# Minibinder variants against a carboxypeptidase regulatory-like domain-containing protein

The target is a carboxypeptidase regulatory-like domain-containing protein from Aquimarina, possibly a single domain of it.

Target sequence: MRSLLLLLFVATFLVSCKSQQKGEALSGNEDIEAITEDELLTGKVLGKRKKKMEYVAVKLVVDENTCMKAYTDKDGLYDFLINPSKLKADSYFEFVYKGYVKKQIPYSEIAENGTITLSTKGDVVTTTDYRLFYEAIRSCKDEL

Starting binder, a helical design of 63 residues: EEPERRFVEGIARLMMEHPEKAFGIIKEAIKNGVSSQVLLKILRELLRKGQPRLVKIAIAAMQ

Backbone model:
């Protein structure tokens, strides 16, 4: 009987399935990479003695109408998913943790790895002001 | 914490072992209620393991 030839050919899940378009799960090619312009922005926050700082409130001010938020994890890491073309020359980060001086850095200065070391030498953020800032940035967009 | 870290590392490994299924793996994670913060940790783990193509695929699946 000829059914094997028909099944084999109609199965079409065969070799070189070329039906892939943007958004399809089977593509592992350059076309998948072209679907999105968003990039993962990642960095690390260190404190005194290079301690990895958990629960640091991180605000990214994209422009006058847009902010994003993140909170560092136990490894001191934070992430943002953002289209880099939407960042401006005056976009900036704010890093806030109790007992440390508030750090404000232009986006352009966090170039490669985005590692920030907070200082205790200066006007440190109080526990109350840290908690207020921590809650206030919840109104910003999620890190996505 | 420890269960979440194991989950993140497990998903990243699965995506690396089956890159042709990576988009679907992330879509299924979203369907099952995996939070955006956990999804970002998966992206970070993939980047740490030198997998920028899988990161792009995962970002596309999160759109």
């Amino acid at each position: 009987m000829r059914s094997l030839l028909l099944l084999l050919f109609v199965a079409t899940f065969l070799v070189s399935c070329k039906s892939q378009q943007k958004g399809e799960a089977l593509s592992g090619n350059e076309d998948i990479e072209a679907i999105t312009e968003d990039e993962l922005l990642t960095g690390k926050v260190l404190g005194k003695r290079k301690k990895k700082m958990e629960y640091v409130a991180v605000k990214l001010v994209v422009d006058e109408n847009t902010c994003m938020k993140a909170y560092t994890d136990k490894d001191g890491l934070y992430d943002f998913l953002i289209n880099p073309s939407k960042l401006k020359a005056d976009s900036y980060f704010e890093f806030v943790y109790k007992g440390y001086v508030k750090k404000q850095i232009p986006y352009s200065e966090i170039a490669e790895n985005g590692t920030i070391t907070l200082s205790t030498k200066g006007d440190v953020v109080t526990t109350t002001d840290y908690r207020l800032f921590y809650e206030a940035i919840r109104s910003c967009k999620d890190e996505l | 914490e420890e269960p979440e870290r194991r989950f993140v590392e497990g998903i990243a490994r699965l995506m690396m072992e089956h890159p042709e299924k990576a988009f679907g793996i992330i879509k299924e994670a979203i369907k099952n209620g995996v939070s955006s913060q956990v999804l970002l940790k998966i992206l970070r783990e993939l980047l740490r393991k030198g997998q920028p193509r899988l990161v792009k695929i995962a970002i596309a699946a999160m759109q």

The site mixes acidic and hydrophobic side chains. The binder's third helix lies against target L40, D73, L77 and D79 and reaches E143 and L144 at the target's C-terminus. Its fourth helix meets target E33, T36, D38, L81 and L144. All structures and binding effects described here are computed, and none is measured. Each trial mutates the parent sequence, meaning the best design up to that point, and is compared with it.

Trial 1. Once S36->Y is in the sequence, predicted affinity is much higher. In the binder's third helix, S36 rests against target L144. The tyrosine instead lies along target D142 and E143 and hydrogen-bonds to the D142 backbone. Its long ring and terminal hydroxyl probably suit this loop by supplying both surface contact and a polar anchor. That appears to outweigh the packing lost elsewhere, by binder L40 and M62 on target L144 and by binder R53 on target E33. The mutation is carried forward.

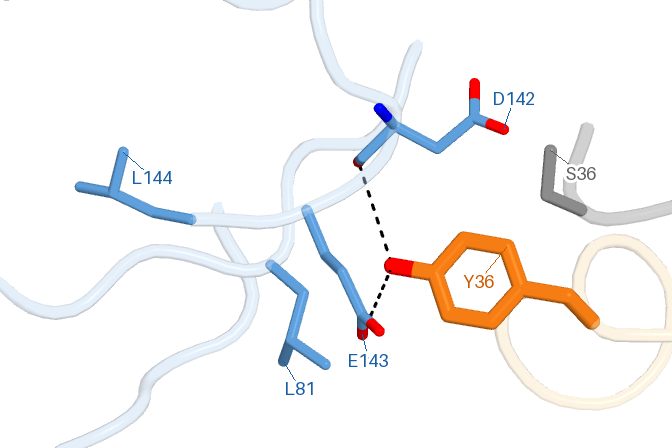
S36->Y beside target D142, E143 and L144, with the old side chain in gray, the new one in orange and target residues in blue. Each close-up shows one of several predicted models, with close polar atoms joined by dashes; the discussion ignores those that don't recur across predictions.

Trial 2. Against the target, the L43->K variant is predicted to perform far worse than the parent sequence. Binder L43, in the third helix, makes a hydrophobic contact with target L40, and with lysine there the binder cannot be placed reliably. A likely cause is the cost of pushing a charged group against a nonpolar side chain. The leucine stays.

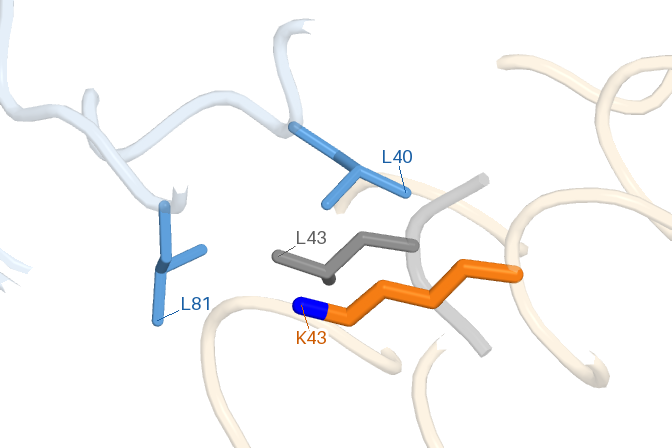
L43->K with target L40 and L81.

Trial 3. The K21->R/Y36->L variant is one to drop, with weaker predicted binding. In the binder's second helix, K21 has no lasting partner, while arginine reaches target C17. Leucine at binder position 36 still touches target D142 but gives up the backbone hydrogen bond and the contact with target E143. Gains elsewhere, including a salt bridge from binder R53 to target E30, do not compensate. Losing the tyrosine is the likelier cause, although the two mutations are not separated.

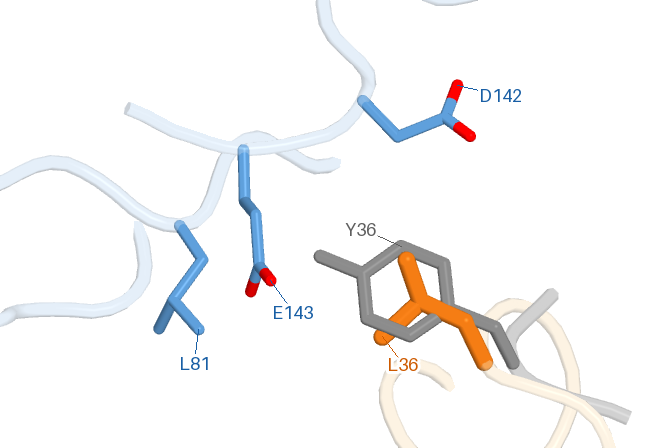
Y36->L with target L81, D142 and E143.

Trial 4. With E28->Y/I59->L in place, affinity is expected to be much lower. Binder E28, in the second helix, has no consistent contact in the parent sequence, whereas I59, in the fourth, nestles among target T36, D38 and L81. The variant has no dependable bound arrangement. Leucine is similarly hydrophobic but branches differently, so shape may matter here, though the new tyrosine could also be responsible. Neither mutation is kept.

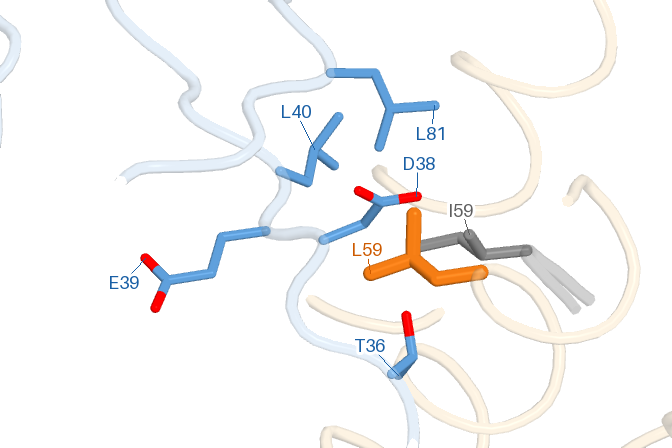
I59->L with target T36, D38, E39 and L81.

Trial 5. The E20->D/I57->E variant performs far worse than the parent sequence in the prediction and is set aside. Binder E20, in the second helix, makes no regular contact, while I57, in the fourth, leans on target I32. The variant's position on the target is uncertain. Glutamate at 57 plausibly hurts by replacing a hydrophobic contact with negative charge near an acidic stretch of the target, but it is not tested alone.

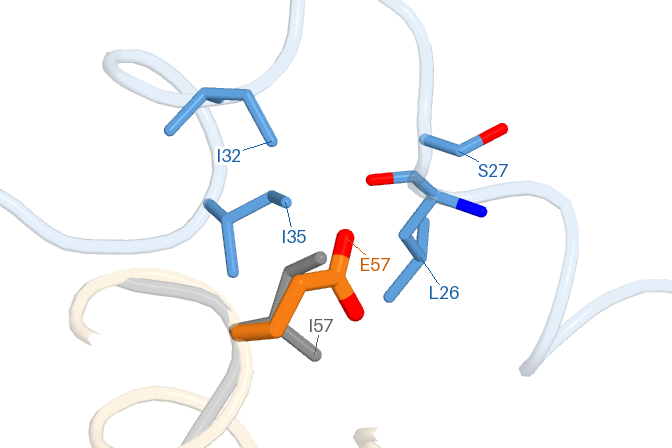
I57->E laid onto the parent's pose, with target L26, I32 and I35.

Trial 6. The Y36->A/I59->T variant is dropped, as its computed binding is far weaker. Alanine cannot reproduce the contacts of binder Y36 with target D142 and E143. Threonine keeps the branching of binder I59 but offers a smaller, more polar surface to target T36, D38 and L81. No convincing complex emerges, and either mutation, or both, could account for that.

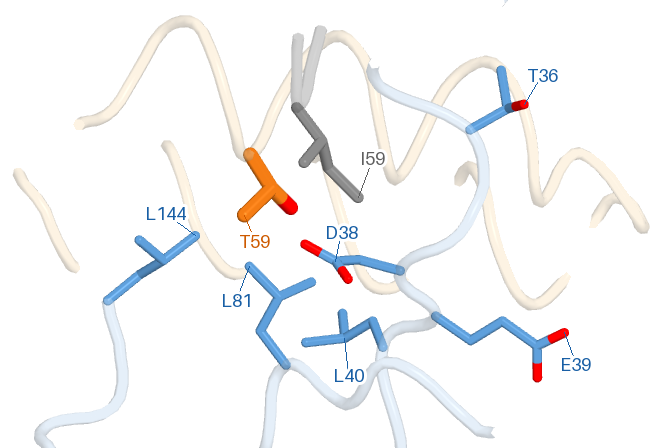
I59->T with target T36, D38, E39 and L81.

Trial 7. Once E20->D/R53->V is introduced, modelled affinity is much lower, and the parent sequence stands. Binder R53, in the fourth helix, hydrogen-bonds to target N29, which a valine side chain cannot do. The variant has no well-defined placement. Losing that bond and a positive charge may explain the result, but E20->D also appears in trial 5, so it remains a suspect despite the lack of stable contacts at that position.

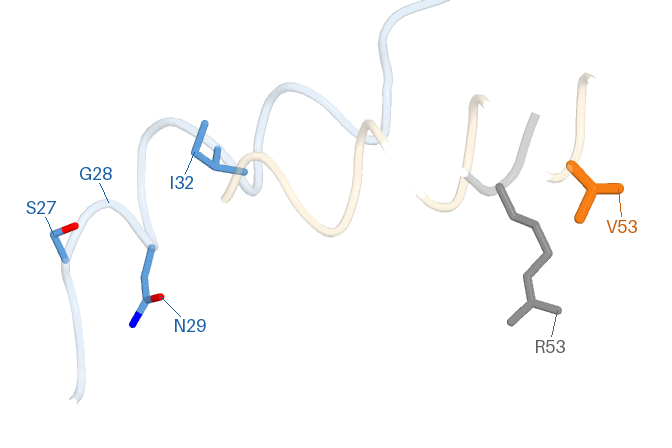
R53->V with target G28, N29 and I32.

Trial 8. Against the target, the E1->D/A29->S variant is predicted to perform better than the parent sequence. Neither original residue engages the target consistently. Afterwards, the aspartate at the binder's N-terminus only grazes target K74, and S29, in the second helix, still has no partner. The binder shifts on the target, but the contacts do not explain the gain. Both mutations join Y36 in the parent sequence.

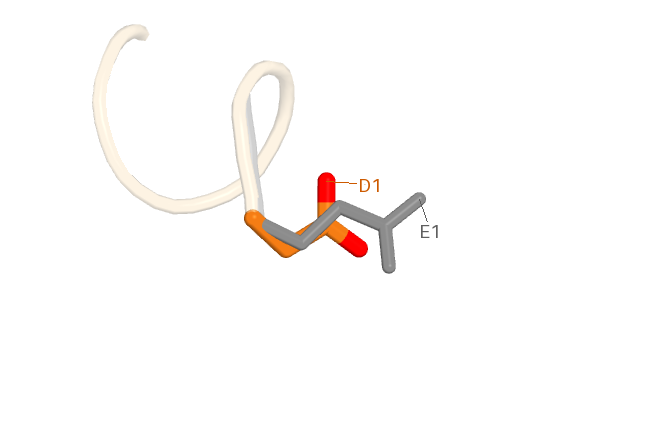
E1->D with the old binder laid onto the new pose and no target residue near enough to draw.

Trial 9. The E20->R/L40->I variant is one to discard, with far weaker predicted binding. In the parent sequence, binder E20 just brushes target N29, and binder L40, in the third helix, sits against target D79. The variant cannot be positioned with confidence. Isoleucine branches closer to the backbone and may fit this helical position poorly, though the charge reversal at 20 could matter as much.

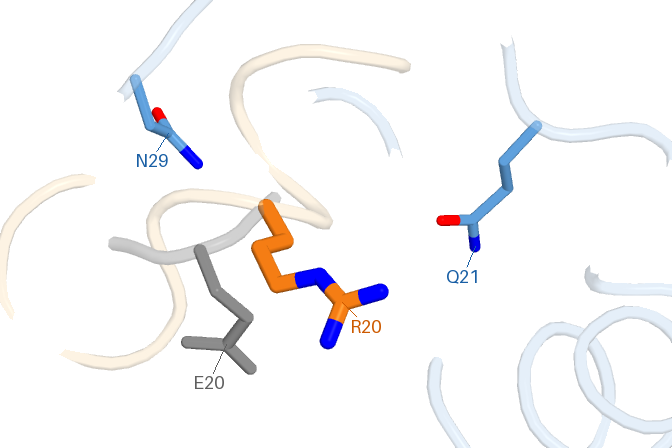
E20->R laid onto the parent's pose, with target Q21 and N29.

Trial 10. With K41->Y/R44->Y in the sequence, affinity is computed to be much lower, so neither mutation is retained. In the binder's third helix, K41 makes only glancing contact with target D73, but R44 forms salt bridges with target D73 and D79 and lies across T42 and L77. The variant yields no trustworthy complex. Tyrosines supply bulk without positive charge, which probably leaves this acidic patch unsatisfied.

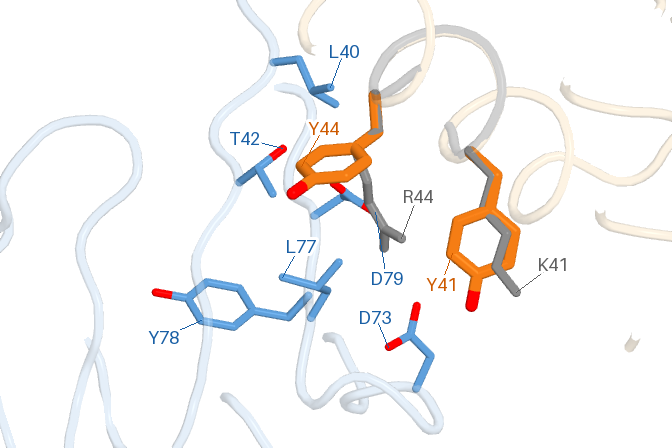
K41->Y/R44->Y laid onto the parent's pose, with target T42, D73, L77 and D79.

Trial 11. The R44->V/M62->K variant is predicted to fare far worse than the parent sequence and is not kept. Valine has neither the reach nor the charge that binder R44 brings to target D73 and D79. In the fourth helix, lysine replaces a methionine that lightly touches target L81. The binding geometry is again unresolved. Together with trial 10, this suggests that R44 is an anchor, although it is never mutated alone.

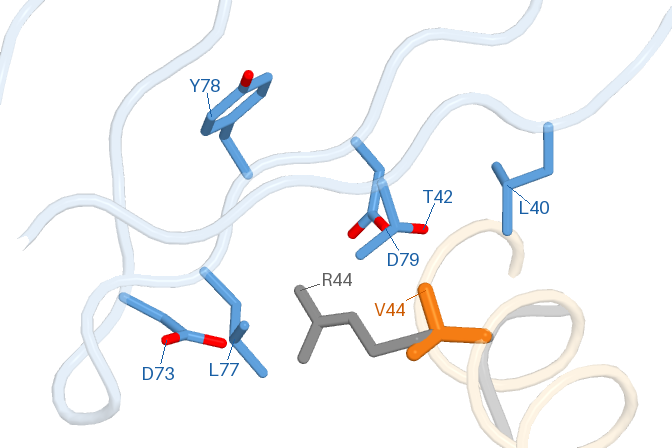
R44->V laid onto the parent's pose, with target T42, D73, L77 and D79.

Trial 12. The Y36->K/L40->R variant is dropped, with much weaker modelled binding. Binder K36 trades the tyrosine's packing and backbone hydrogen bond for a salt bridge with target E143. Binder R40 keeps contact with target D79, forms a salt bridge with it, and hydrogen-bonds to the backbone of target D79 and D142. The binder moves, so that its I57 meets target N29 and its I59 leaves target T36. Charge pairing apparently cannot replace the fit of the original side chains here, perhaps because charged groups are costly to withdraw from water.

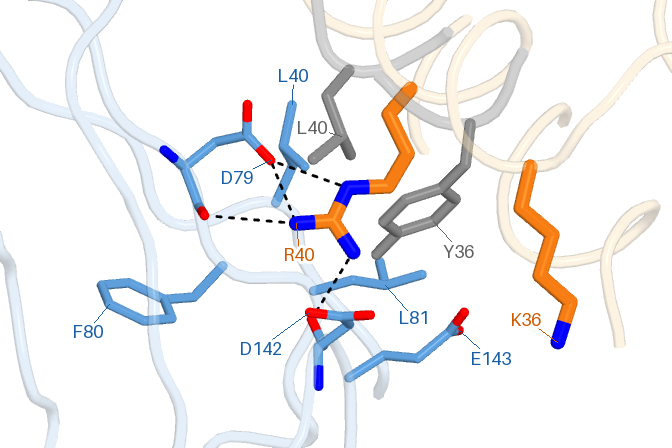
Y36->K/L40->R with target D79, L81, D142 and E143.

Trial 13. Once I57->V is in the sequence, predicted affinity is about unchanged. The shorter side chain loses its contact with target I32, and the binder settles a different way. That contact therefore seems dispensable. If position 57 contributes to the loss in trial 5, the added charge is a better explanation than the missing packing. The parent sequence keeps I57.

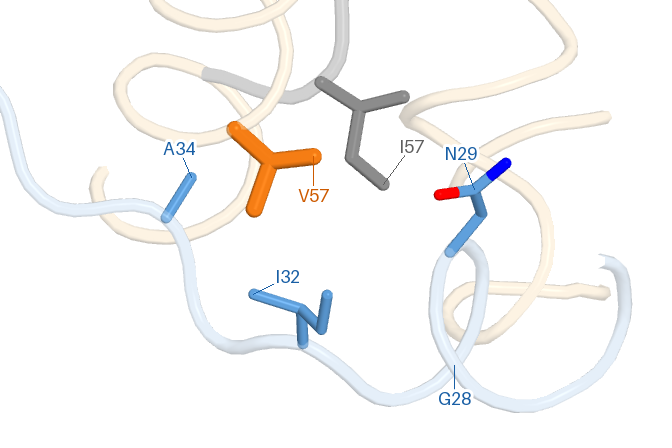
I57->V with target N29, I32 and A34.

Trial 14. Against the target, the Y36->K/L40->M variant is expected to perform worse than the parent sequence and is left behind. Binder K36 again pairs with target E143 in place of the tyrosine's contacts, and binder M40 touches target L81 instead of D79. As the pose adjusts, binder R44 loses contact with target T42. The setback is smaller than in trial 12, which differs only at position 40, suggesting that a nonpolar side chain suits it better than arginine, at least alongside K36.

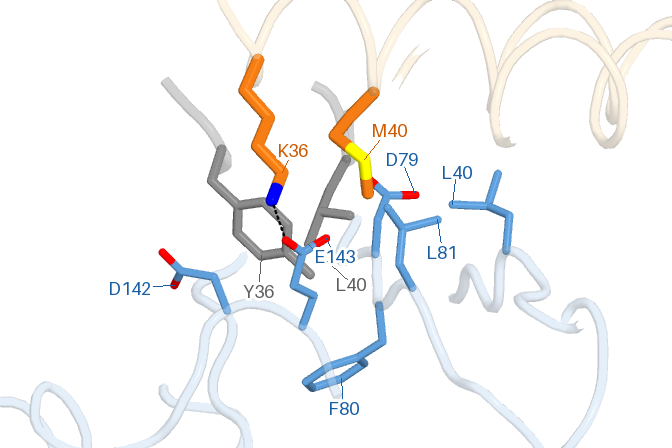
Y36->K/L40->M with target D79, L81, D142 and E143.

Trial 15. The E17->I variant is one to drop, as it is predicted to bind more weakly. Neither side chain at this position in the binder's first helix holds a contact with the target. The pose changes, adding packing of binder R44, R53 and K56 against target D79, I32 and I35, respectively. These contacts do not account for the loss.

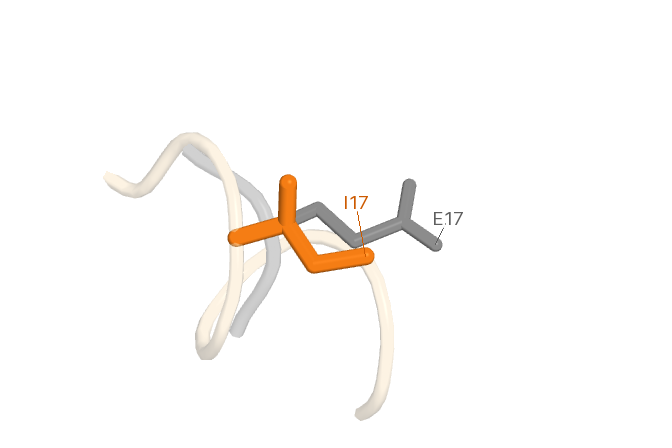
E17->I with the old binder laid onto the new pose and no target residue within drawing range.

Trial 16. With N32->R/L47->K in the sequence, predicted affinity is higher. Binder N32, in the second helix, has no steady partner, whereas arginine lies against target T12 and F13 and hydrogen-bonds to the side chain and backbone of T12. In the third helix, binder L47 rests on target L40; lysine instead hydrogen-bonds to that residue's backbone and reaches target E112 for packing and a salt bridge. The binder also repositions, bringing its F7 onto target F9 and F13 and its I11 onto F13. Both new side chains plausibly help by reaching polar partners, but their contributions cannot be separated. Both are kept.

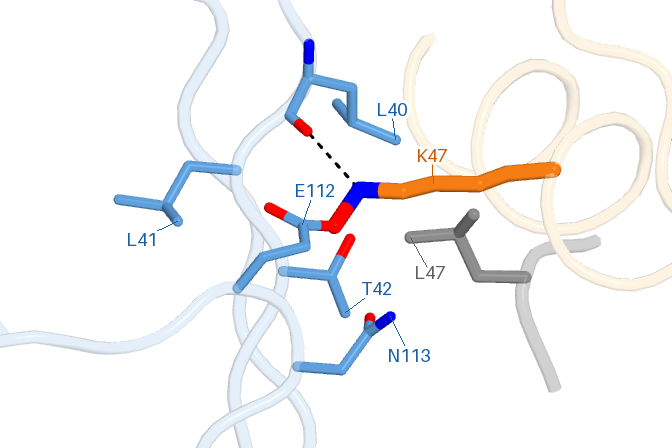
L47->K with target L40, T42 and E112.

The best design overall is the trial 16 variant. It carries E1->D/A29->S/N32->R/S36->Y/L47->K, has a confidently modelled interface, and is predicted to bind far better than the start.

Final sequence: DEPERRFVEGIARLMMEHPEKAFGIIKESIKRGVSYQVLLKILRELKRKGQPRLVKIAIAAMQ

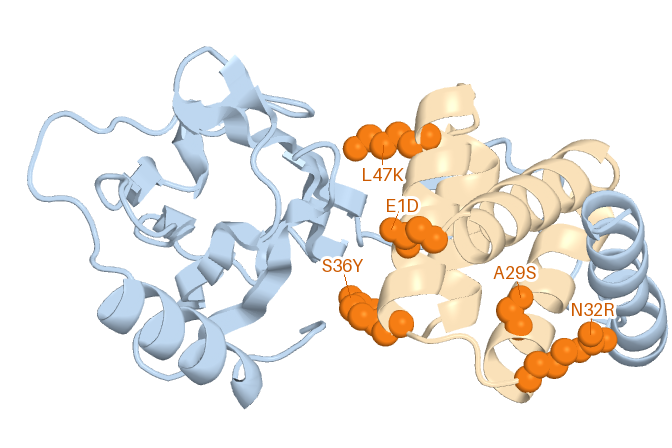
The whole final complex, with the target in pale blue, the binder in pale orange and the side chains that differ from the start as orange spheres.

The predictions favor a binder whose third helix combines close packing with well-placed positive charge. The clearest preference is tyrosine at binder position 36, against target D142 and E143. Leucines suit binder positions 40 and 43, facing target D79 and L40. Paired mutations point to long, basic side chains at 44 and 47, with arginine for target D73 and D79 and lysine for target E112.

On the binder's fourth helix, the favored design keeps I59 against target T36, D38, E39 and L81. Binder K56 forms a salt bridge with target E33 and, like Q63, hydrogen-bonds to target T36 and D38, though neither binder residue is varied. The target's N-terminal helix offers a further surface around F13, met by the binder's hydrophobic F7 and I11 and by R32.

The predictions argue against lysine at binder position 43 and isoleucine at 17. With less certainty, because the mutations come in pairs, they also disfavor replacing Y36, R44, R53, I59 or E20, and placing arginine at 40 or glutamate at 57. Although the site is acidic, positive charge appears useful only where it reaches a partner while leaving the main packing intact.